Researcher: The target is a colicin D immunity protein domain-containing protein from Burkholderiaceae.

Target sequence: MSSRYTKADLTILVERFASRGISAVAFERAYMATWRACRDNGQLQDAPATDQRYFDAVFCAVDNYCSDPELRDEGEFDDQMLLGEIFKINSQWGAS

Starting antibody Fv, numbered sequentially along each chain: VH: EVQLLESGGGLVQPGGSLRLSCAASGLTSRKYYMTWVRQAPGKGLEWVSGIDVGSGDTYYADSVKGRFTISRDNSKNTLYLQMNSLRAEDTAVYYCAKSKTQYRGIDYWGQGTLVTVSS VL: DIQMTQSPSSLSASVGDRVTITCRSSQGISNHLAWYQQKPEKAPQSLIYAANKLQSGVPSRFSGSGSGTDFTLTISNLQPEDFATYYCQQSYSDSWTFGGGTKVEIK

This is the structural model for those sequences.
């Protein structure tokens, strides 16, 4: 039961982070693990194209996040930049 | 500016071993993915192995699993490929390469080092 | 492993032409596709990542499109320096795979 992941779990994680219900570090860990599980169980391949583009946009933002300022490269996101990017993605998705 | 320089190639008999090195310079981040890609004479590109520098997780093509080991010396920004039980089909130019993450394509390539496995 | 099928294996075109190369994956890979250019006896060079994003310094006559399983590389206004072999590559799975390559010859 606890090992079953769906694309709805990805949506819930984004909503929790956007509402500041979880930290950026927790969001990164959970989103990446859930994304990989959905990749491996076919949920991403079977989703409508618009859903795939949305989850991939979020994935790219999370993939660009680095919580440790000593490891963060130029152009990578800190906590606030990640939150801002998620808000931007959600805004653009609602407009299209 | 990122530069990658491979070394350690050469002629070796079947069953032998070689260790390839890739010296990296100009890297400002410690969160990236390093990989080895090979190209047999007259053939296309084949992915061999990769390592996530941040997590330390390693990945291998099925053709090299159990024979090759990728590793990295964090203090020297040097990537290694230990190649054991070499076969004639391992003959190739071996490229060291870098990408920002495991899920993005390669952004920097080395110039390659030739490995020849022949009796 | 995810198999990547490129077509055509080779083509000839004139300077100024529009050239299209296709890449098909054996399963959905979303947008995790890259394109590389390789000239004879040289290391590959990176052109496109995430299916349609140009690497820094790549001329705008190169463009990528597609998602899922079907991808294209387009070279508009073909130039003599575009004579090369082109490879697609997926980074969706833990085991990366390349296409077989497409050789572009200039008439």
């Amino acid at each position: 039961m606890s090992s079953r992941y769906t694309k709805a779990d990805l949506t819930i994680l984004v909503e929790r982070f956007a509402s500041r219900g979880i930290s950026a570090v927790a969001f990164e860990r959970a989103y990446m693990a859930t994304w990989r599980a959905c990749r491996d169980n076919g949920q991403l391949q079977d989703a409508p194209a618009t859903d795939q583009r949305y989850f991939d946009a979020v994935f790219c933002a999370v993939d660009n996040y680095c919580s440790d300022p000593e490891l963060r490269d130029e152009g990578e996101f800190d906590d606030q930049m990640l939150l801002g990017e998620i808000f931007k993605i959600n805004s653009q998705w609602g407009a299209s | 500016e990122v530069q990658l320089l491979e070394s350690g190639g050469g002629l070796v008999q079947p069953g032998g071993s070689l260790r390839l090195s890739c010296a990296a310079s100009g890297l400002t981040s410690r969160k990236y993915y390093m990989t080895w890609v090979r190209q047999a004479p007259g053939k296309g590109l084949e992915w061999v192995s990769g390592i996530d520098v941040g997590s330390g997780d390693t990945y291998y093509a099925d053709s090299v699993k159990g024979r090759f080991t990728i590793s990295r010396d964090n203090s020297k920004n040097t990537l290694y490929l230990q190649m054991n039980s070499l076969r004639a089909e391992d003959t190739a130019v071996y490229y060291c390469a870098k990408s920002k993450t495991q899920y993005r394509g390669i952004d920097y390539w080395g110039q390659g080092t030739l490995v020849t496995v022949s009796s | 492993d995810i198999q990547m099928t490129q077509s055509p294996s080779s083509l000839s075109a004139s300077v100024g032409d529009r050239v299209t190369i296709t890449c098909r994956s054996s399963q959905g890979i979303s947008n995790h596709l890259a394109w590389y250019q390789q000239k004879p006896e040289k290391a590959p060079q990176s052109l496109i990542y995430a299916a349609n994003k140009l690497q820094s310094g790549v001329p705008s006559r190169f463009s990528g499109s597609g998602s899922g399983t079907d991808f294209t590389l387009t070279i508009s206004n073909l130039q003599p320096e575009d004579f090369a072999t082109y490879y697609c590559q997926q980074s969706y799975s833990d085991s990366w795979t390349f296409g077989g390559g497409t050789k572009v010859e200039i008439k």

Modeller: All structures and binding outcomes here are computed predictions, not measurements.

Researcher: The first trial is N to P at position L:31, with L: marking the light chain, H: the heavy, and no prefix the target. Would this variant bind less well than the start?

Modeller: No, it is predicted to bind better. L:N31 has no stable contact, whereas L:P31 rests against D56 and C60. Elsewhere, H:Y103 gains packing with W35, H:R104 a salt bridge to D63, and L:Y92 a hydrogen bond to Q45. Proline may stiffen CDR-L1 while adding a small nonpolar surface. This becomes the reference, the best design so far, on which further substitutions are made.

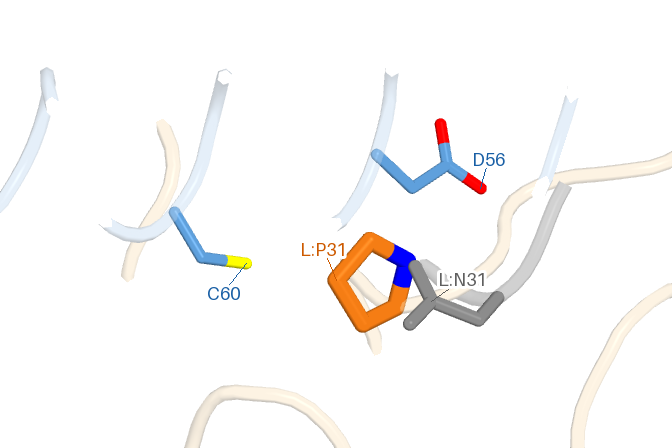
N to P at position L:31 beside D56 and C60, with the old side chain gray, the new one orange and target residues blue. Each close-up shows one of several predicted models, with close polar atoms joined by dashes; the text goes by what most predictions agree on, which may be fewer bonds.

Researcher: Tell me what S to F at position L:30 does to affinity.

Modeller: It leaves predicted affinity about unchanged. Both residues only graze D56, so the ring adds little. The contacts of H:Y103 with W35, L:P31 with D56 and L:Y92 with Q45 disappear, and L:D94 approaches the like-charged D40, without evident net cost. The reference keeps serine.

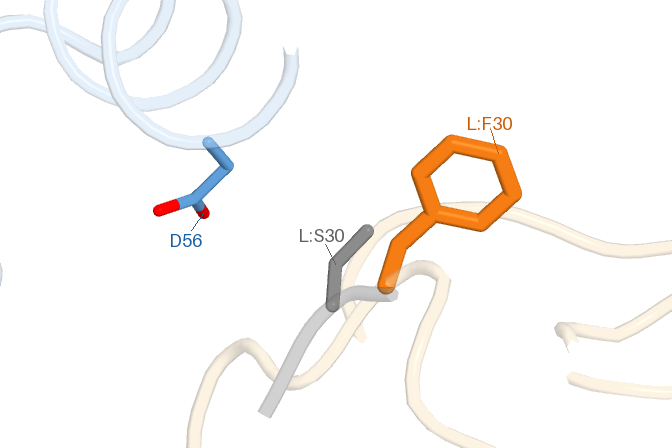
S to F at position L:30, with target D56.

Researcher: Would ordering R to F at position H:104 give me a better binder?

Modeller: No, the prediction is a roughly equivalent binder. In CDR-H3, H:R104 forms a salt bridge with D63 and a hydrogen bond with N64. Phenylalanine instead lies against F59 and C60, so nonpolar packing seems to compensate for the lost polar bonds. Arginine stays.

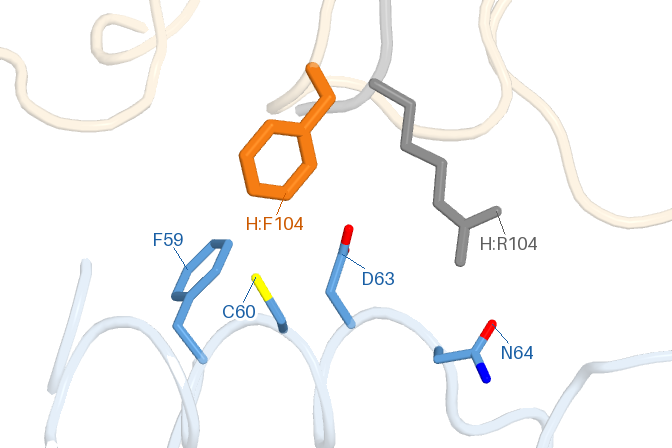
R to F at position H:104, with target F59, C60, D63 and N64.

Researcher: Does combining K to R at position H:100, Y to I at H:103 and R to L at H:104 reduce affinity?

Modeller: Yes, predicted affinity falls sharply. In the reference, H:K100 pairs with acidic D73 and E76, while H:Y103 packs against W35 and F59 and hydrogen bonds to R36. Replacing both along with H:R104 disturbs much of CDR-H3's contact surface. The variant cannot be placed reliably on the target, and no single substitution can be blamed. None is kept.

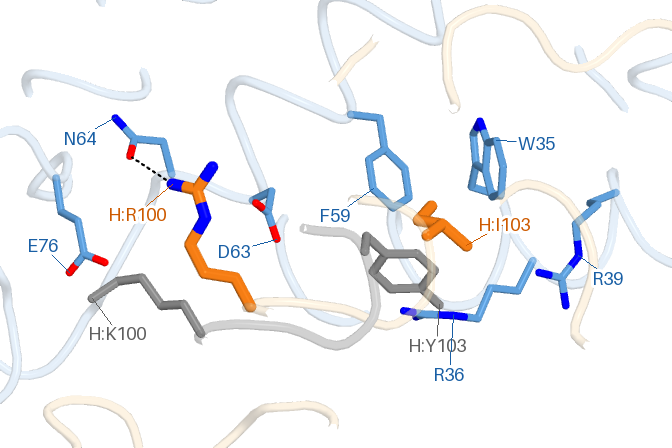
Y to I at position H:103 and K to R at H:100, with target residues including W35, R36, F59 and E76.

Researcher: Would the variant with D to W at position L:94 bind less well than the reference?

Modeller: Yes, it is expected to bind less well. L:D94 in CDR-L3 forms a salt bridge with R39, which tryptophan only brushes. Bulk apparently cannot replace the complementary charge, so aspartate stays.

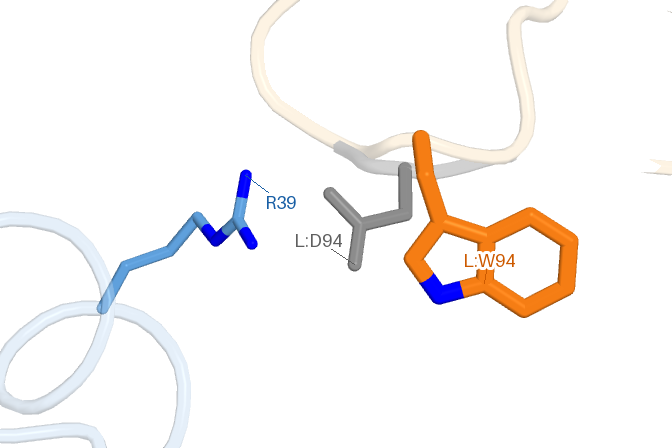
D to W at position L:94, with target R39.

Researcher: Tell me what T to N at position H:28, Y to G at H:103 and Y to M at L:92 together do to affinity.

Modeller: They greatly lower modelled affinity and are discarded. H:T28 only skims L71, but both tyrosines are well engaged. H:Y103 meets W35, R36 and F59, while L:Y92 lies against W35 and R39, hydrogen bonding to Q45 and, through its backbone, to R39. The variant has no dependable binding geometry. Losing both rings is a plausible cause, though the substitutions are not separated.

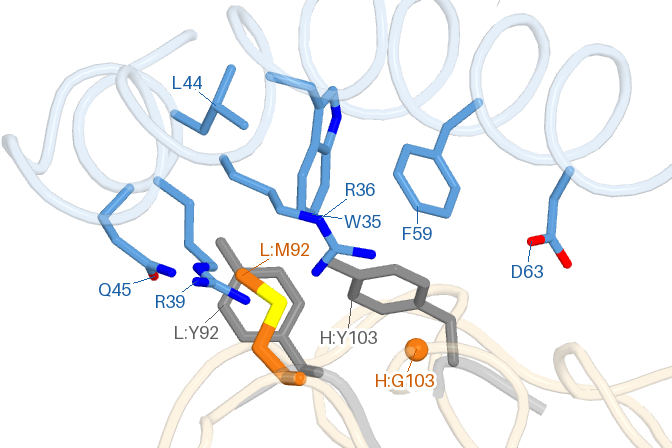
Y to M at position L:92 and Y to G at H:103, with target residues including W35, R39, Q45 and F59.

Researcher: Would ordering R to Y at position H:104 give me a better binder than I have now?

Modeller: No, a far worse one is predicted, so arginine remains. Its bonds to D63 and N64 give way to a complex too uncertain to describe. Since phenylalanine is tolerated, the extra hydroxyl may fit poorly here, but no contacts establish that.

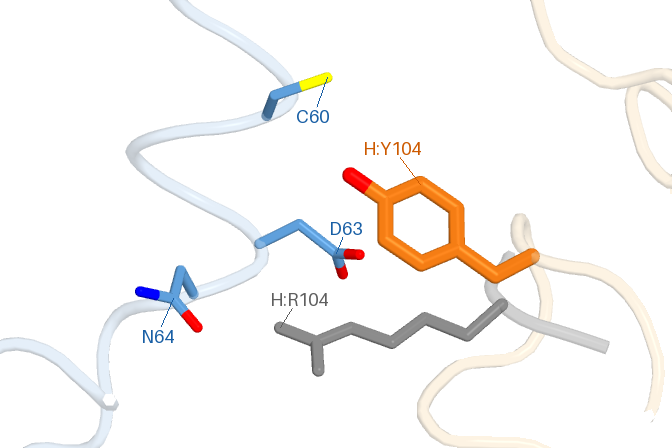
R to Y at position H:104, with target C60, D63 and N64.

Researcher: Does Y to F at position H:103 reduce affinity?

Modeller: No, computed affinity stays about as it is. Phenylalanine preserves the packing with W35 and F59, and leans against R36 where tyrosine hydrogen bonds to it. This suggests that the ring matters more than the hydroxyl. The reference retains tyrosine.

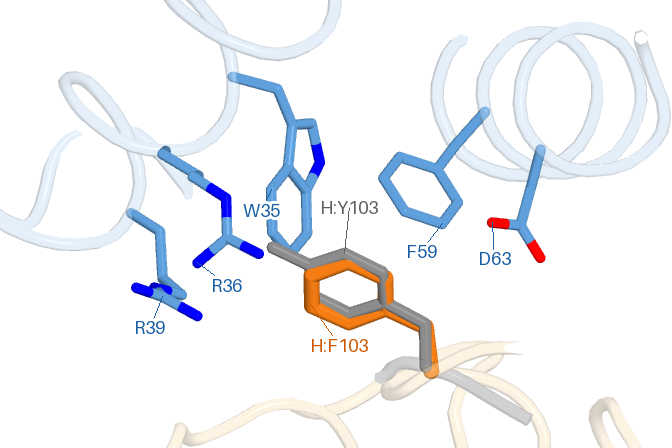
Y to F at position H:103, with target residues including W35, R36 and F59.

Researcher: Would a variant with T to K at position H:101, Y to A at H:103 and R to L at H:104 bind less well?

Modeller: Yes, far less well in the prediction, and the reference stands. H:T101 normally sits against D63 and hydrogen bonds to it. Lysine might seem suited to that acid, but this trial also removes the H:103 ring and the H:104 arginine. No trustworthy arrangement emerges, so lysine's own effect is unknown.

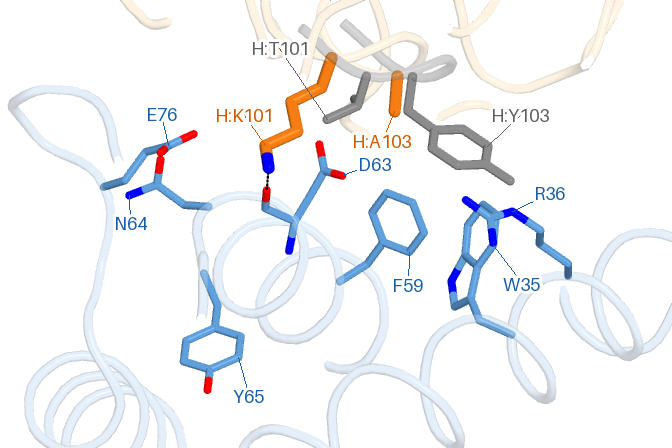
Y to A at position H:103 and T to K at H:101, with target residues including W35, F59 and D63.

Researcher: Tell me what R to A at position H:104 does to affinity.

Modeller: It lowers predicted affinity a great deal and is dropped. Alanine scarcely reaches D63, losing both the salt bridge and the hydrogen bond to N64. Unlike phenylalanine, it offers no replacement packing. The position seems to need substantial contact, although tyrosine shows that size alone is insufficient.

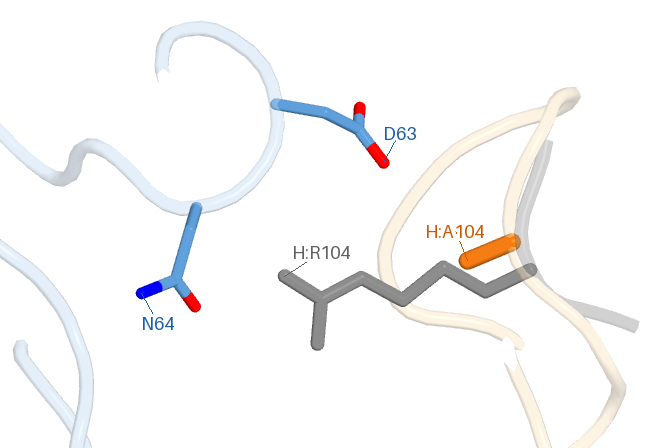
R to A at position H:104, with target D63 and N64.

Researcher: Would ordering S to Q at position L:93 give me a better binder?

Modeller: No, an about equivalent binder is expected. Both residues make only glancing contact with R39, and the longer polar side chain finds no new partner. The reference is unchanged.

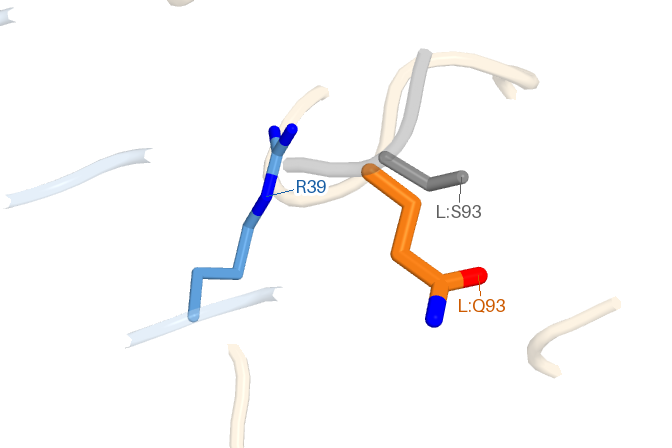
S to Q at position L:93, with target R39.

Researcher: Does combining T to I at position H:28, S to A at L:93 and S to T at L:95 reduce affinity?

Modeller: No, it raises predicted affinity, and all three enter the reference. H:I28 in CDR-H1 brushes D73 as well as the L71 that threonine skims. L:A93 grazes R39 as serine does, and neither residue at L:95 has a lasting target contact. These contacts do not explain the gain, and no one substitution can take the credit.

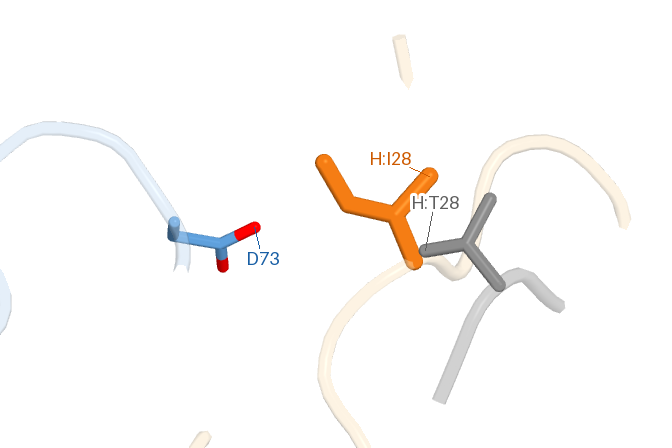
T to I at position H:28, with target D73.

Researcher: Would a variant with S to H at position H:29, R to V at H:30 and D to H at L:94 bind less well than this reference?

Modeller: Yes, modelled binding is weaker, so none carries forward. Where H:S29 only skims L71 and D73, histidine packs against R72 and D73 and hydrogen bonds to D73 and the L71 backbone. H:V30 keeps arginine's packing with L71. However, L:H94 loses the R39 salt bridge, and H:K31 loses its hydrogen bond to the Y65 backbone. Those losses may outweigh the gains, consistent with the tryptophan result at L:94.

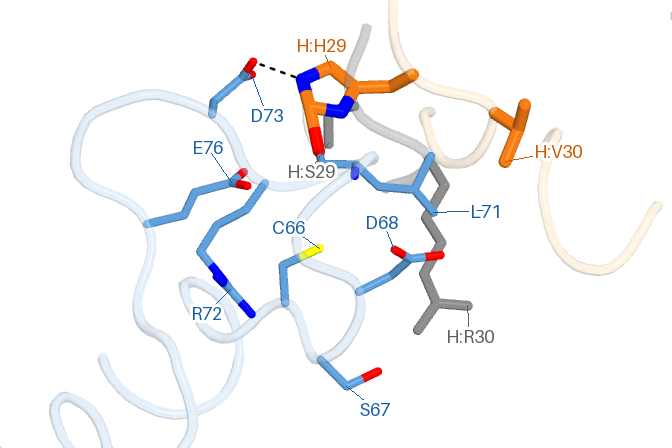
S to H at position H:29 and R to V at H:30, with target residues including L71, R72 and D73.

Researcher: Tell me what H to F at position L:32 does to affinity.

Modeller: It raises predicted affinity and joins the reference. L:H32 touches W35 and F59, and phenylalanine extends that packing to D56 and C60. A larger, less polar ring probably suits this partly aromatic helical surface. Other contacts shift too: H:Y103 trades W35 for D63, the L:G28 backbone hydrogen bond moves from Q45 to Q52, L:Y92 gains one to Q52, and H:R104 loses its D63 salt bridge.

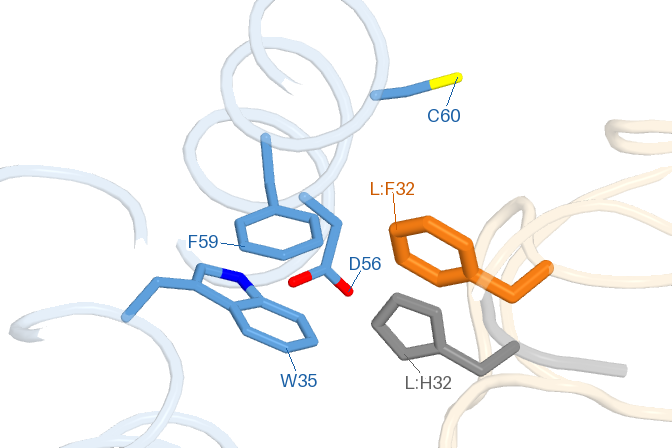
H to F at position L:32, with target W35, D56, F59 and C60.

Researcher: Would ordering I to T at position H:28 give me a better binder?

Modeller: No, this reversion is predicted to be about equivalent. Isoleucine here lightly touches L71, and threonine lightly touches D73. Isoleucine stays, though it appears dispensable in this background.

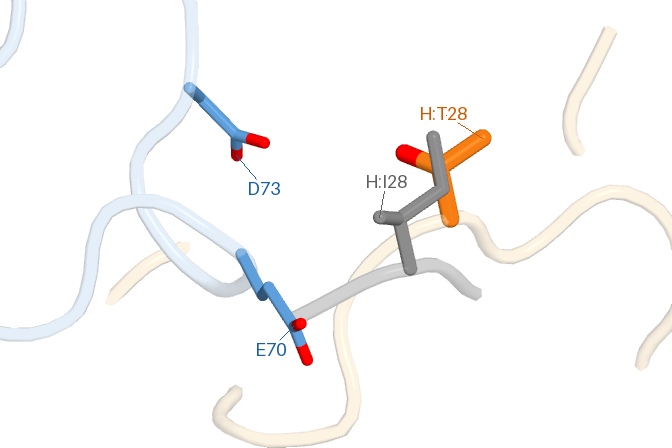
I to T at position H:28, with target E70 and D73.

Researcher: Does R to K at position H:30 reduce affinity?

Modeller: No, expected affinity is much the same. H:R30 rests on L71 in a target loop, while lysine holds no consistent contact, suggesting that this packing contributes little. Arginine is retained.

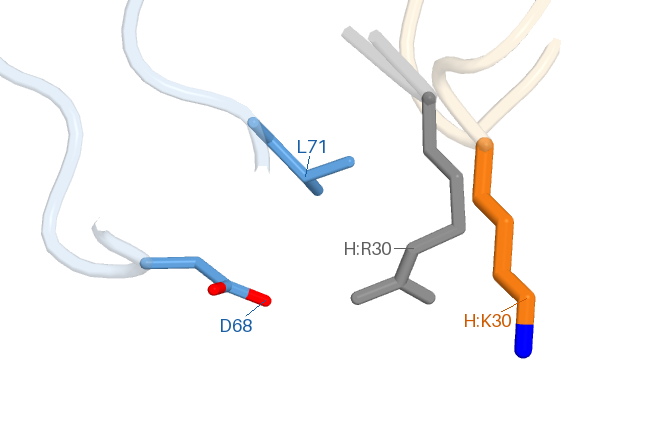
R to K at position H:30, with target D68 and L71.

Researcher: Which design is best overall?

Modeller: The one carrying N to P at position L:31, H to F at L:32, S to A at L:93, S to T at L:95 and T to I at H:28. It is predicted to bind far better than the start, with a confidently modelled interface.

Its sequence: VH: EVQLLESGGGLVQPGGSLRLSCAASGLISRKYYMTWVRQAPGKGLEWVSGIDVGSGDTYYADSVKGRFTISRDNSKNTLYLQMNSLRAEDTAVYYCAKSKTQYRGIDYWGQGTLVTVSS VL: DIQMTQSPSSLSASVGDRVTITCRSSQGISPFLAWYQQKPEKAPQSLIYAANKLQSGVPSRFSGSGSGTDFTLTISNLQPEDFATYYCQQSYADTWTFGGGTKVEIK

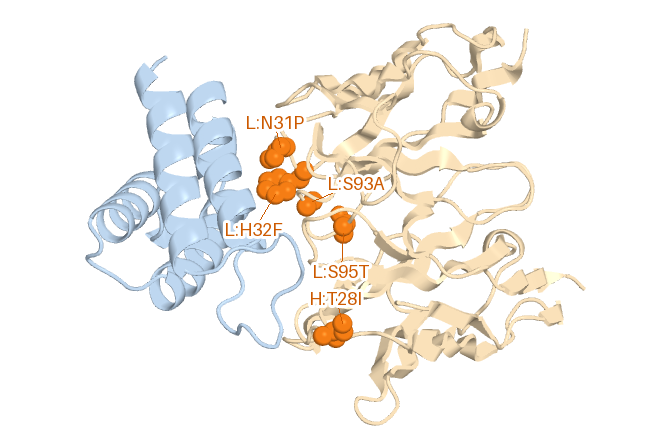
The whole final complex, with the target pale blue, the binder pale orange and side chains that differ from the start as orange spheres.

Researcher: What does this target want from a binder?

Modeller: The predictions favor nonpolar rings against the helical surface of W35, D56, F59 and C60. L:P31 and L:F32 each help as single substitutions. H:103 accepts tyrosine or phenylalanine, and L:Y92 combines packing with hydrogen bonds to R39, Q45 and Q52.

Around that patch, they favor matched polar partners: acidic L:D94 for R39, basic H:K31 for E28 and H:T101 for D63, although the latter two rest on modelled contacts without an isolated substitution. H:104 suits arginine, which still hydrogen bonds to N64, or phenylalanine in the earlier background.

They argue against alanine or tyrosine at H:104, removing the charge at L:94, and combined substitutions that strip the ring from H:103. The single substitutions tried at H:28, H:30, L:30 and L:93 make little predicted difference.